# Minibinder design against the biphenyl dioxygenase ferredoxin subunit

The target is the ferredoxin subunit of the biphenyl dioxygenase system from Pseudomonadota.

Target sequence: MSDWVDVAAIGDFPAGAVRSVEVDGAQVAVFNVDGTCYAIEDICPHDGGILTGGVVEGDVVVCPRHGARFCIRTGKVLAPPAYEDVVAFPVRIEAGVVQVRDDRWD

Starting binder sequence: SKLLLKALLKLKKDLDGAILKHKKGEKGVIKELEKKVEEFRKWEGAKEIYEKLMKILKEGKGSDKEKIKAARKLVYNAIVEAYEAQ

Structure prediction before any mutation:
Amino acid sequence: MSDWVDVAAIGDFPAGAVRSVEVDGAQVAVFNVDGTCYAIEDICPHDGGILTGGVVEGDVVVCPRHGARFCIRTGKVLAPPAYEDVVAFPVRIEAGVVQVRDDRWD
Amino acid sequence: SKLLLKALLKLKKDLDGAILKHKKGEKGVIKELEKKVEEFRKWEGAKEIYEKLMKILKEGKGSDKEKIKAARKLVYNAIVEAYEAQ
């Protein structure tokens, strides 16, 4: 079973905050969307663009290289040139800390 | 280079697939990854990444899970570096 990785204290991670963290060898983008935290793989599958460097429009992140769009809540691809989803990771708040885990190792 | 980045993205997919195979209890997962890393060797700029990956897979201590995790970290870091170099 994989361990929970600390992202930030919730008070340091307000609505609109974005942070990239390493989780069990994967790079993971964590977003606070209107008070709810979500986590997706930080690398665009089309072009290797780093999603934490992209524009966030509501619950959509736009890859900074070629503009592929992904749902932050689910990892689902929403617009080309990407045609593959990114992985979504479970997020929790524990003792005031936002945490993420790679549950693919379970 | 652009070709190296694409090759690294493909290798990332191979590593993600290896996690699933390992979870299912399939045997030979590390040897299959070694084959994929051998294919990666041909790309310009791959030499250092190839050598580090093979060291992890062939010479590394620990379980298959620990090897896959370490290889995955190396590839993710290489993707970030290749992206930032462009």
């Amino acid at each position: 079973m994989s361990d929970w990785v600390d992202v930030a204290a919730i008070g340091d991670f307000p609505a609109g905050a974005v942070r990239s963290v390493e989780v069990d060898g994967a790079q993971v983008a964590v977003f606070n969307v209107d008070g709810t935290c979500y986590a997706i793989e930080d690398i665009c599958p089309h072009d290797g663009g780093i999603l934490t460097g992209g524009v966030v429009e509501g619950d959509v992140v736009v890859c900074p290289r070629h503009g592929a769009r992904f749902c932050i809540r689910t990892g689902k691809v929403l617009a080309p040139p990407a045609y593959e989803d990114v992985v979504a990771f479970p997020v929790r708040i524990e003792a005031g800390v936002v945490q993420v885990r790679d549950d693919r190792w379970d | 280079s652009k070709l190296l980045l694409k090759a690294l993205l493909k290798l990332k997919k191979d590593l993600d697939g290896a996690i699933l195979k390992h979870k299912k209890g399939e045997k030979g997962v590390i040897k299959e990854l070694e084959k994929k890393v051998e294919e990666f060797r041909k790309w310009e700029g791959a030499k250092e990444i190839y050598e580090k990956l093979m060291k992890i897979l062939k010479e590394g201590k620990g379980s298959d899970k620990e090897k896959i995790k370490a290889a995955r970290k190396l590839v993710y870091n290489a993707i970030v570096e290749a992206y930032e170099a462009q």

All structures and outcomes below come from computational predictions, and no affinity was measured.

## 1. L9F/K65E

In the starting binder, Leu9 lay against target Asp47 and Gly48, and Lys65 against target Trp105. Predicted binding was reduced, so the starting sequence remained the working design. Phe9 shifted toward target Ile43 and Pro45, keeping Gly48, while Glu65 still touched Trp105. The bulkier ring may have fitted poorly, or the added negative charge may have been unwelcome on this acidic target.

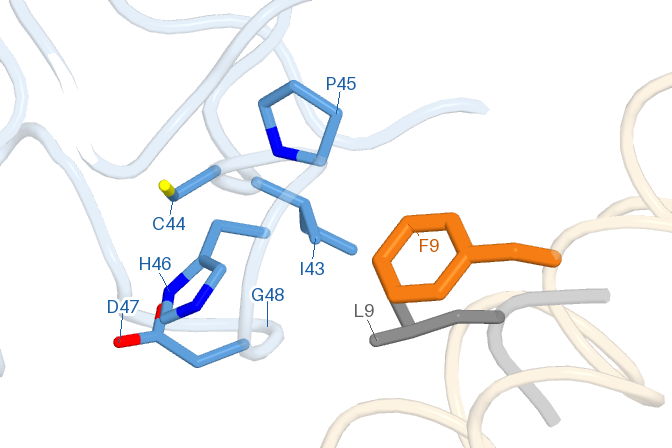
L9F beside target Ile43, Pro45, Asp47 and Gly48, with the old side chain in gray, the new one in orange and target residues in blue. Only one of the repeated predictions is pictured each time, with dashes for its possible hydrogen bonds; only those that persist from model to model count as bonds in the text.

## 2. L9Q/Y76L

Binder Leu9 contacted target Asp47 and Gly48, while Tyr76 covered target Ala26, Gln27, Glu41 and Ile43 and hydrogen-bonded to Glu41. The variant ranked lower and was set aside. It could not be placed reliably on the target, so its contacts are unknown. Losing a broad aromatic surface and a nonpolar contact together was a plausible cause.

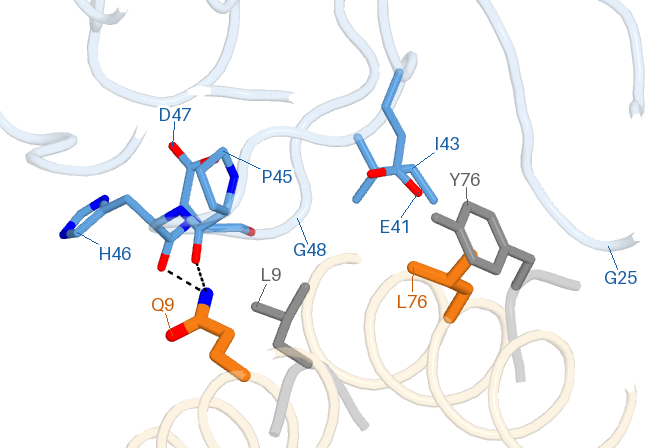
L9Q and Y76L near target Glu41, Ile43, Asp47 and Gly48.

## 3. I68F/I79S

Binder Ile68 rested on target Trp105, and Ile79 on target Ile43. Predicted binding was essentially unchanged, and neither change was kept. Phe68 maintained the Trp105 contact, whereas Ser79 only grazed Ile43. Binder Lys12 now reached Ile43, and Tyr76 moved its hydrogen bond from target Glu41 to the Asp42 backbone. Either both changes were tolerated or their effects cancelled.

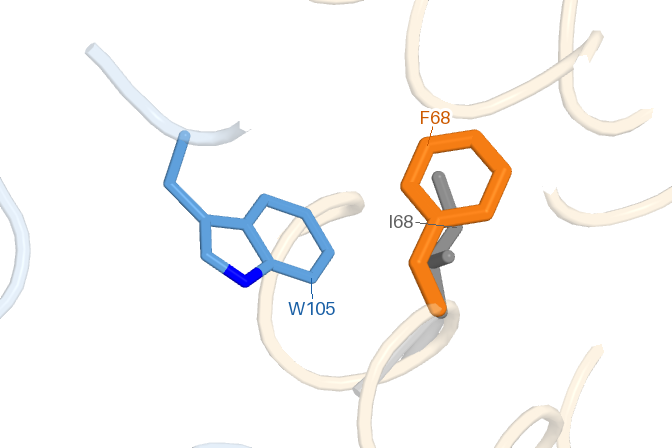
I68F beside target Trp105.

## 4. L9Y/Y76L

This variant replaced binder Leu9, next to target Asp47 and Gly48, and Tyr76, which spanned target Ala26, Gln27, Glu41 and Ile43. Predicted affinity was far lower, and the working design stayed as it was. The binding arrangement was again uncertain. Only position 9 distinguished this from variant 2, suggesting that, alongside Leu76, a bulky tyrosine was harder to accommodate than glutamine.

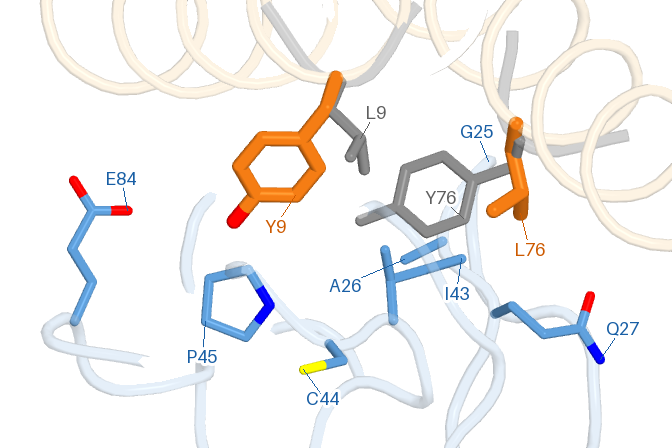
L9Y and Y76L near target Ala26, Gln27, Ile43 and Pro45.

## 5. K12R/E39K

Binder Lys12 formed a salt bridge with target Glu41, while Glu39, on the second helix, had no lasting contact with the target. Predicted binding improved, and both changes entered the working design.

Arg12 kept the salt bridge and also lay against target Ile43. Binder Arg72 switched its salt bridge from target Asp102 to Glu41, Tyr76 hydrogen-bonded to the target Asp42 backbone, and Tyr83 reached target Asp47. Arginine's flat, charged end can pair with an acid while covering a nonpolar neighbour. Lys39 made no regular contact but could have helped through overall charge, so the credit could not be divided.

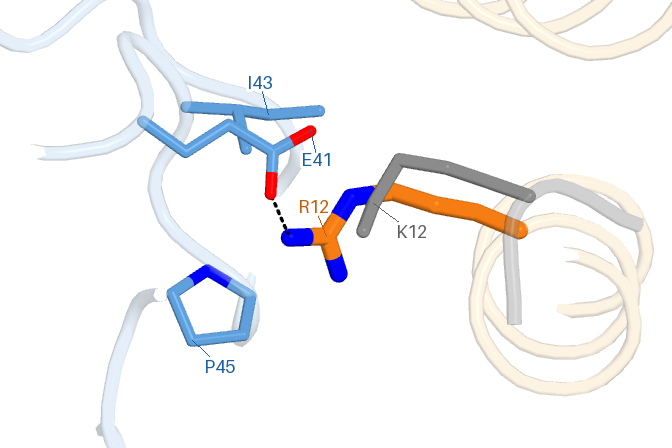
K12R beside target Glu41, Ile43 and Pro45.

## 6. L9D/W43I

Binder Leu9 now touched target Asp47, and binder Trp43 sat in a loop without a persistent target contact. The variant ranked much lower and was dropped. No dependable binding arrangement emerged. Asp9 might have been repelled by Asp47, and removing the large tryptophan might have disturbed the binder's own fold.

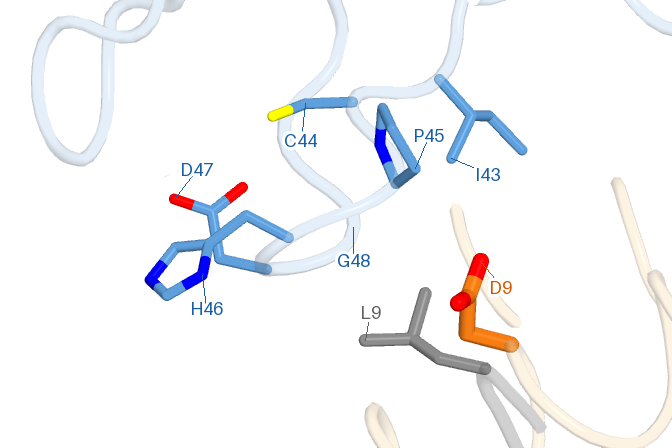
L9D near target Pro45, His46, Asp47 and Gly48.

## 7. R12V/H22A

On the binder's first helix, Arg12 engaged target Glu41 and Ile43, and His22 touched target Trp105. Predicted binding was sharply reduced, so both residues were retained. Val12 hardly reached Glu41, Ala22 lost Trp105, and binder Tyr83 withdrew from target Asp47 and Gly48. Shortening both side chains probably weakened the helix's hold at separate sites.

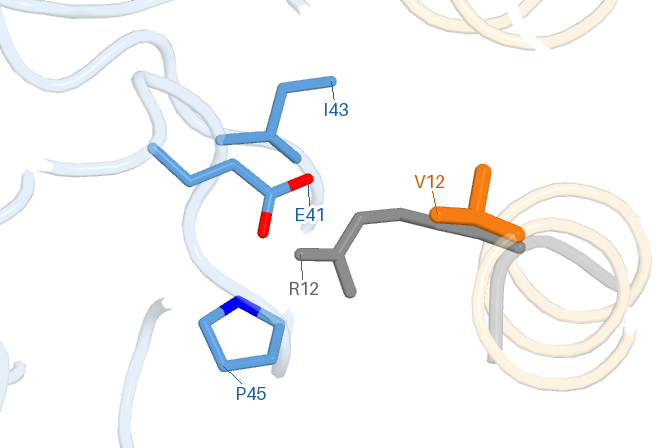
R12V near target Glu41 and Ile43.

## 8. K73L/V80I

Binder Lys73 made a salt bridge with target Glu22, and Val80 brushed target Ile50. With these changes, predicted affinity was much lower, and neither was adopted. Leu73 still touched Glu22 but could not pair with its charge, while the larger Ile80 made no fuller contact with Ile50. The lost salt bridge was a likely cause, although binder Arg12 also left target Ile43.

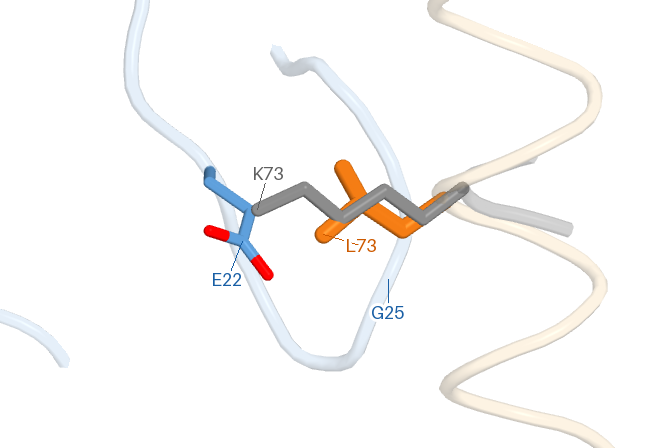
K73L beside target Glu22 and Gly25.

## 9. L9N/K65N

Asparagine replaced both binder Leu9, next to target Asp47, and Lys65, next to target Trp105. This variant ranked far below the working design and was discarded. Asn9 hydrogen-bonded to the target Pro45 backbone and Asn65 still met Trp105, but binder Arg72 lost its salt bridge to target Glu41. The new hydrogen bond apparently did not compensate for giving up a nonpolar side chain and a positive charge.

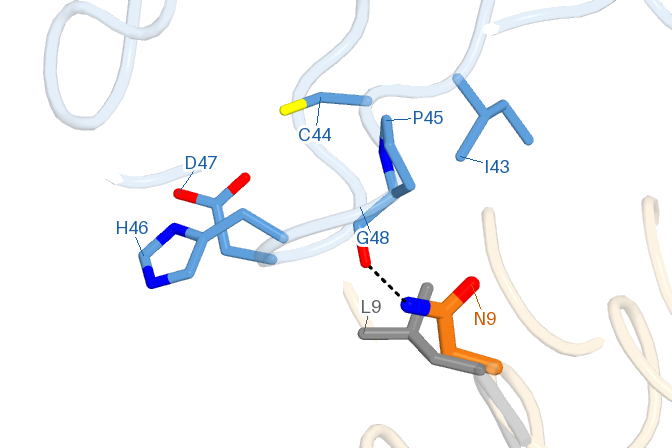
L9N beside target Pro45, His46 and Asp47.

## 10. R12K/Y76Q

Binder Arg12 contacted target Glu41 and Ile43, while Tyr76 lay on target Gln27 and Ile43 and hydrogen-bonded to the Asp42 backbone. Predicted binding was reduced, and the variant was not pursued. Lys12 preserved the Glu41 salt bridge but lost Ile43. Gln76 touched target Ala26, Gln27 and Ile43 and hydrogen-bonded to the Gln27 backbone. Both substitutions removed broad, flat groups, which may have left Ile43 less well covered.

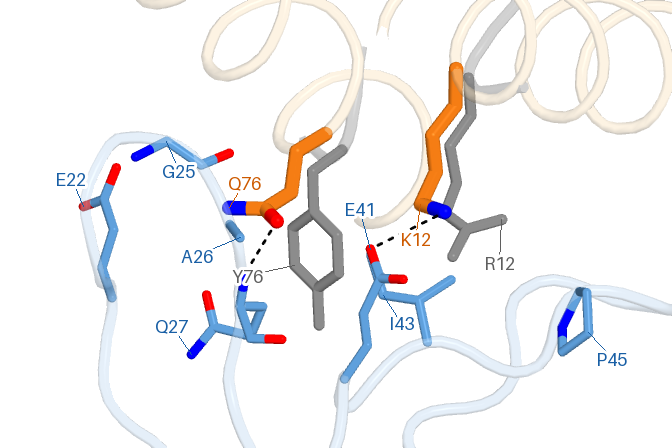
R12K and Y76Q near target Ala26, Gln27, Glu41 and Ile43.

## 11. H22W/K65F

Binder His22 and Lys65 both bordered target Trp105. The doubly aromatic variant ranked lower, leaving the working design in place. Phe65 contacted Trp105, but Trp22 did not settle against the target. Binder Ile68 lost Trp105 as binder Lys23 gained it. The larger rings seemed to rearrange this site without improving the fit.

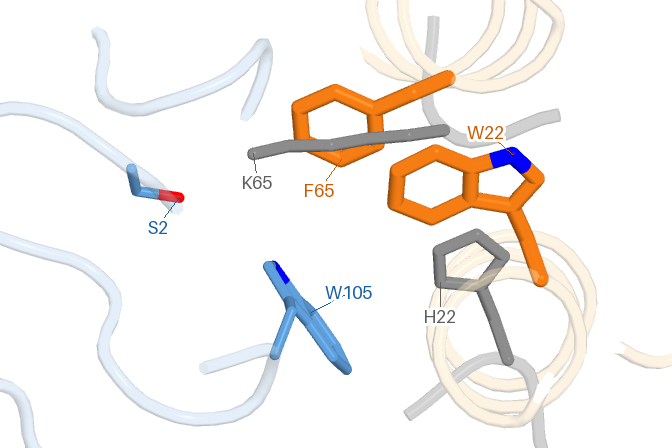
H22W and K65F near target Trp105.

## 12. L5K/K69H

Binder Leu5 only skimmed target Asp47, whereas Lys69 lay against target Asp24 and Trp105 and formed a salt bridge with Asp24. Predicted affinity was far lower, and both changes were rejected. His69 kept both neighbours and hydrogen-bonded to Trp105, but the salt bridge disappeared. Lys5 came close to the positively charged target Arg65. Either the lost attraction or the new repulsion could have contributed.

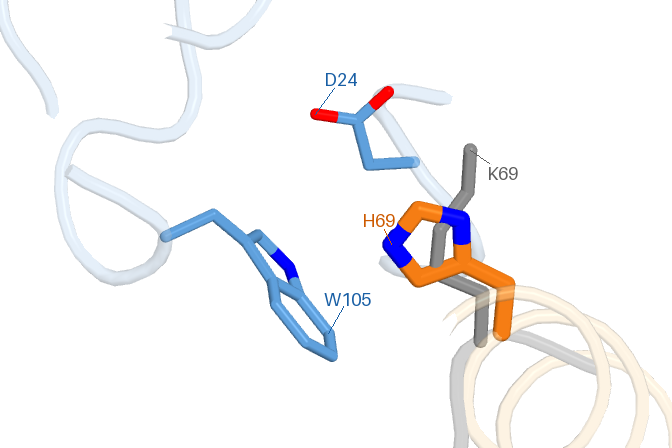
K69H beside target Asp24 and Trp105.

## 13. K23I/Y76F

Binder Lys23 made only glancing contact with target Asp103, Arg104 and Asp106. Binder Tyr76 lay on target Gln27 and Ile43, with a hydrogen bond to the Asp42 backbone. The variant ranked higher and became the working design.

Ile23 settled against target Trp105 and Asp106. Phe76 gave up the hydrogen bond but kept Gln27 and Ile43 and added target Ile50, while binder Arg72 regained its salt bridge to target Asp102. Both changes put nonpolar surface against hydrophobic target residues, which probably explained the gain, though neither was tested alone.

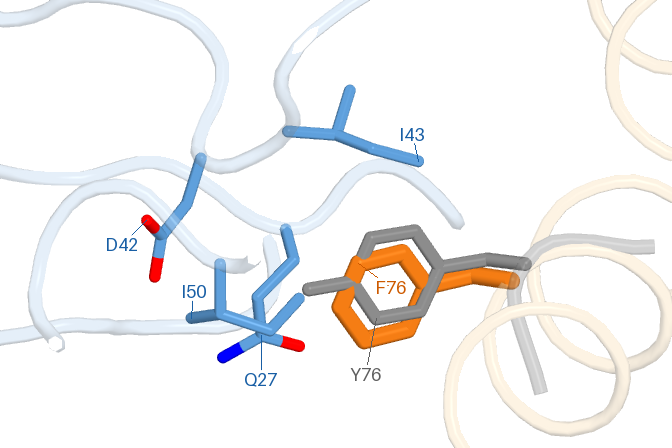
Y76F among target Gln27, Asp42, Ile43 and Ile50.

## 14. L5S/H22Q

Binder Leu5 lightly touched target Asp47, and His22 rested against target Trp105. Predicted binding was greatly reduced, so neither change went forward. Ser5 and Gln22 both lacked stable target contacts, and binder Tyr83 lost a backbone hydrogen bond with target Arg65. As with alanine and tryptophan at position 22, the Trp105 contact vanished, suggesting that histidine's compact ring suited that spot.

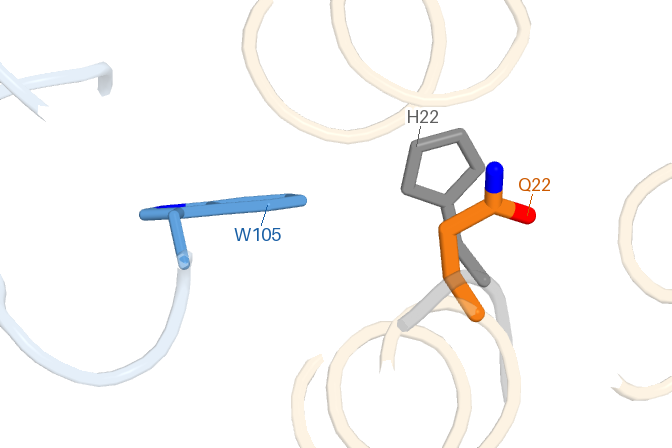
H22Q near target Trp105.

## 15. L5V/K73S

Binder Leu5 sat at the fringe of target Asp47, while Lys73 formed a salt bridge with target Glu22 and a backbone hydrogen bond with target Gly25. Predicted affinity was lower, and the working design was kept. Val5 remained marginal. Ser73 preserved the backbone bond and hydrogen-bonded to Glu22, but binder Tyr83 lost target Asp47 and Gly48. Together with variant 8, this suggested that Glu22 was better served by a charged partner.

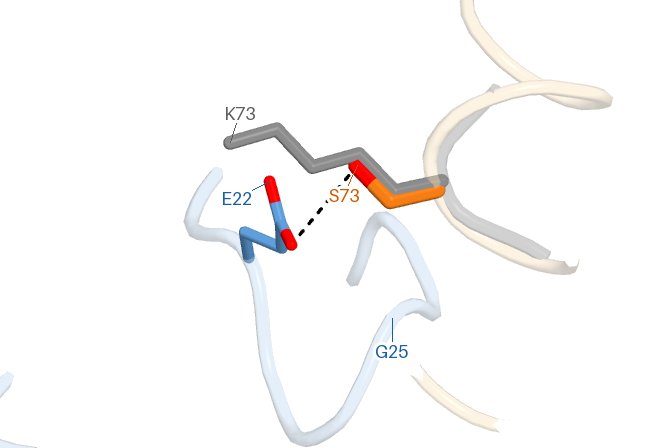
K73S beside target Glu22 and Gly25.

## 16. R72K/N77E

Binder Arg72 lay on target Gly25 and Ala26, hydrogen-bonded to the Asp24 backbone and formed a salt bridge with Asp102, close to the like-charged target Arg104. Binder Asn77 had no consistent target contact. Predicted binding improved, and both changes were carried forward.

Lys72 stayed on Gly25 and Ala26 and near Arg104, but lost the hydrogen bond and salt bridge. Glu77 did not engage the target either. The contacts did not explain the gain, though Glu77 may have stabilized the binder's helix.

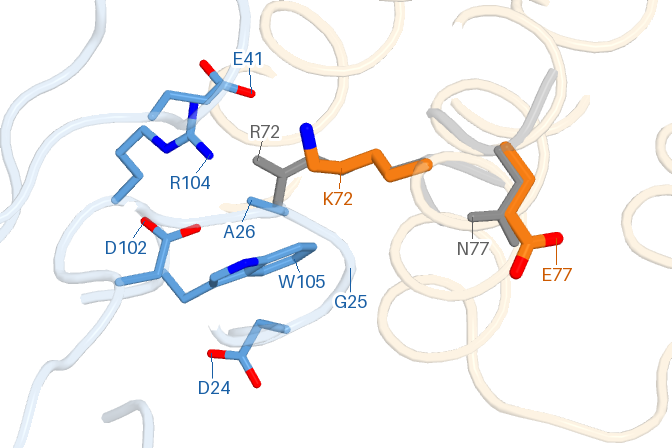
R72K and N77E near target Asp24, Gly25, Ala26, Asp102 and Arg104.

## 17. I23K/F76Q

Binder Ile23 contacted target Trp105 and Asp106, and Phe76 covered target Gln27, Ile43 and Ile50. The variant ranked far lower and was not kept. Lys23 retained only Asp106, and Gln76 only Gln27. Withdrawing from the tryptophan and both isoleucines probably cost much of the hydrophobic contact.

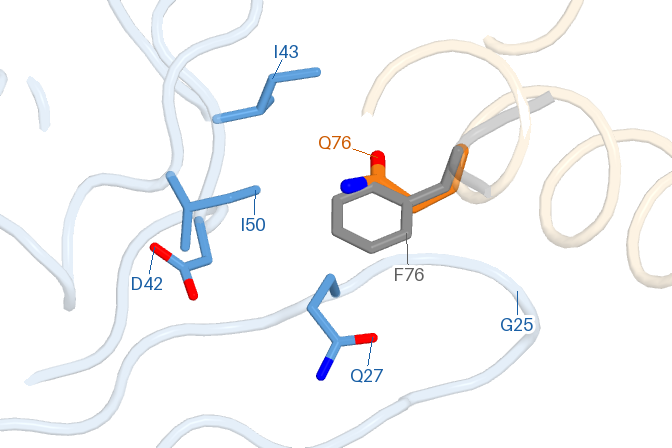
F76Q near target Gln27, Ile43 and Ile50.

## 18. I23K/F76Y

This variant restored the starting residues in place of binder Ile23, against target Trp105 and Asp106, and Phe76, against target Gln27, Ile43 and Ile50. Predicted binding was reduced, and the working design stood. Lys23 again missed Trp105, as did binder His22. Tyr76 touched target Ala26, Gln27, Glu41 and Ile43 and hydrogen-bonded to Glu41, but missed Ile50. The decline was smaller than in variant 17, which differed only at position 76, supporting an aromatic ring there over glutamine.

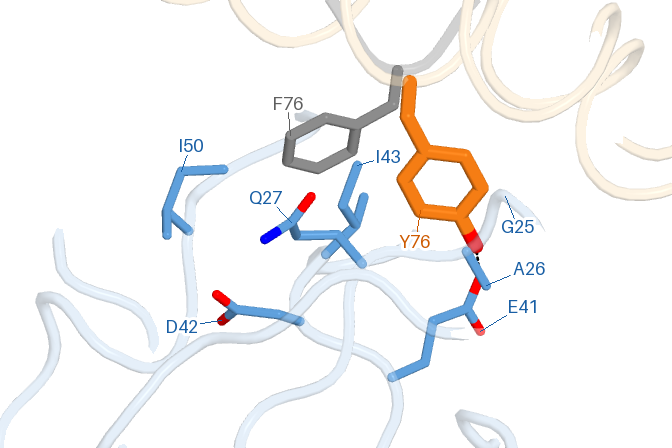
F76Y among target Ala26, Gln27, Glu41, Ile43 and Ile50.

## The final design and what the target favors

Variant 16 was the best overall, carrying K12R/K23I/E39K/R72K/Y76F/N77E. It ranked far higher than the starting binder, and its interface was predicted with confidence.

Final binder sequence: SKLLLKALLKLRKDLDGAILKHIKGEKGVIKELEKKVEKFRKWEGAKEIYEKLMKILKEGKGSDKEKIKAAKKLVFEAIVEAYEAQ

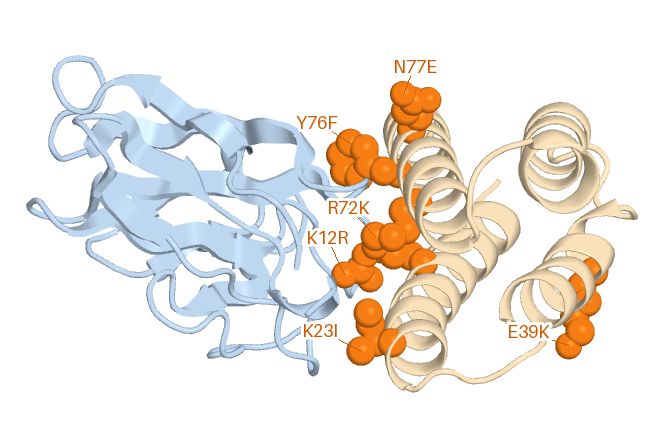
The final complex, with the target in pale blue, the binder in pale orange and side chains that differ from the start as orange spheres.

The predictions favored a binder whose first and fourth helices covered two hydrophobic sites. At target Ile43 and Ile50, they favored an aromatic ring at binder position 76, with phenylalanine in the best design, flanked by Ile79 and Val80. Nearby, binder Tyr83 spanned target Asp47 to Gly49 and hydrogen-bonded to target Arg65. At target Trp105, they favored the compact binder residues Ile19, His22, Ile23 and Ile68, together with the long side chains of Lys65 and Lys69.

Around these sites, the predictions favored matched charges: binder Arg12 with target Glu41, Lys69 with target Asp24, and Lys73 with target Glu22. The salt bridges from binder Lys13 to target Glu84 and from binder Asp16 to target Arg104 were also present, but were never varied.

The predictions argued against removing those positive charges at positions 12, 69 and 73, or placing leucine or glutamine at 76. Every variant that replaced binder Leu5, Leu9, His22 or Lys65 also ranked lower. Because all changes came in pairs, these preferences remain inferences about individual positions.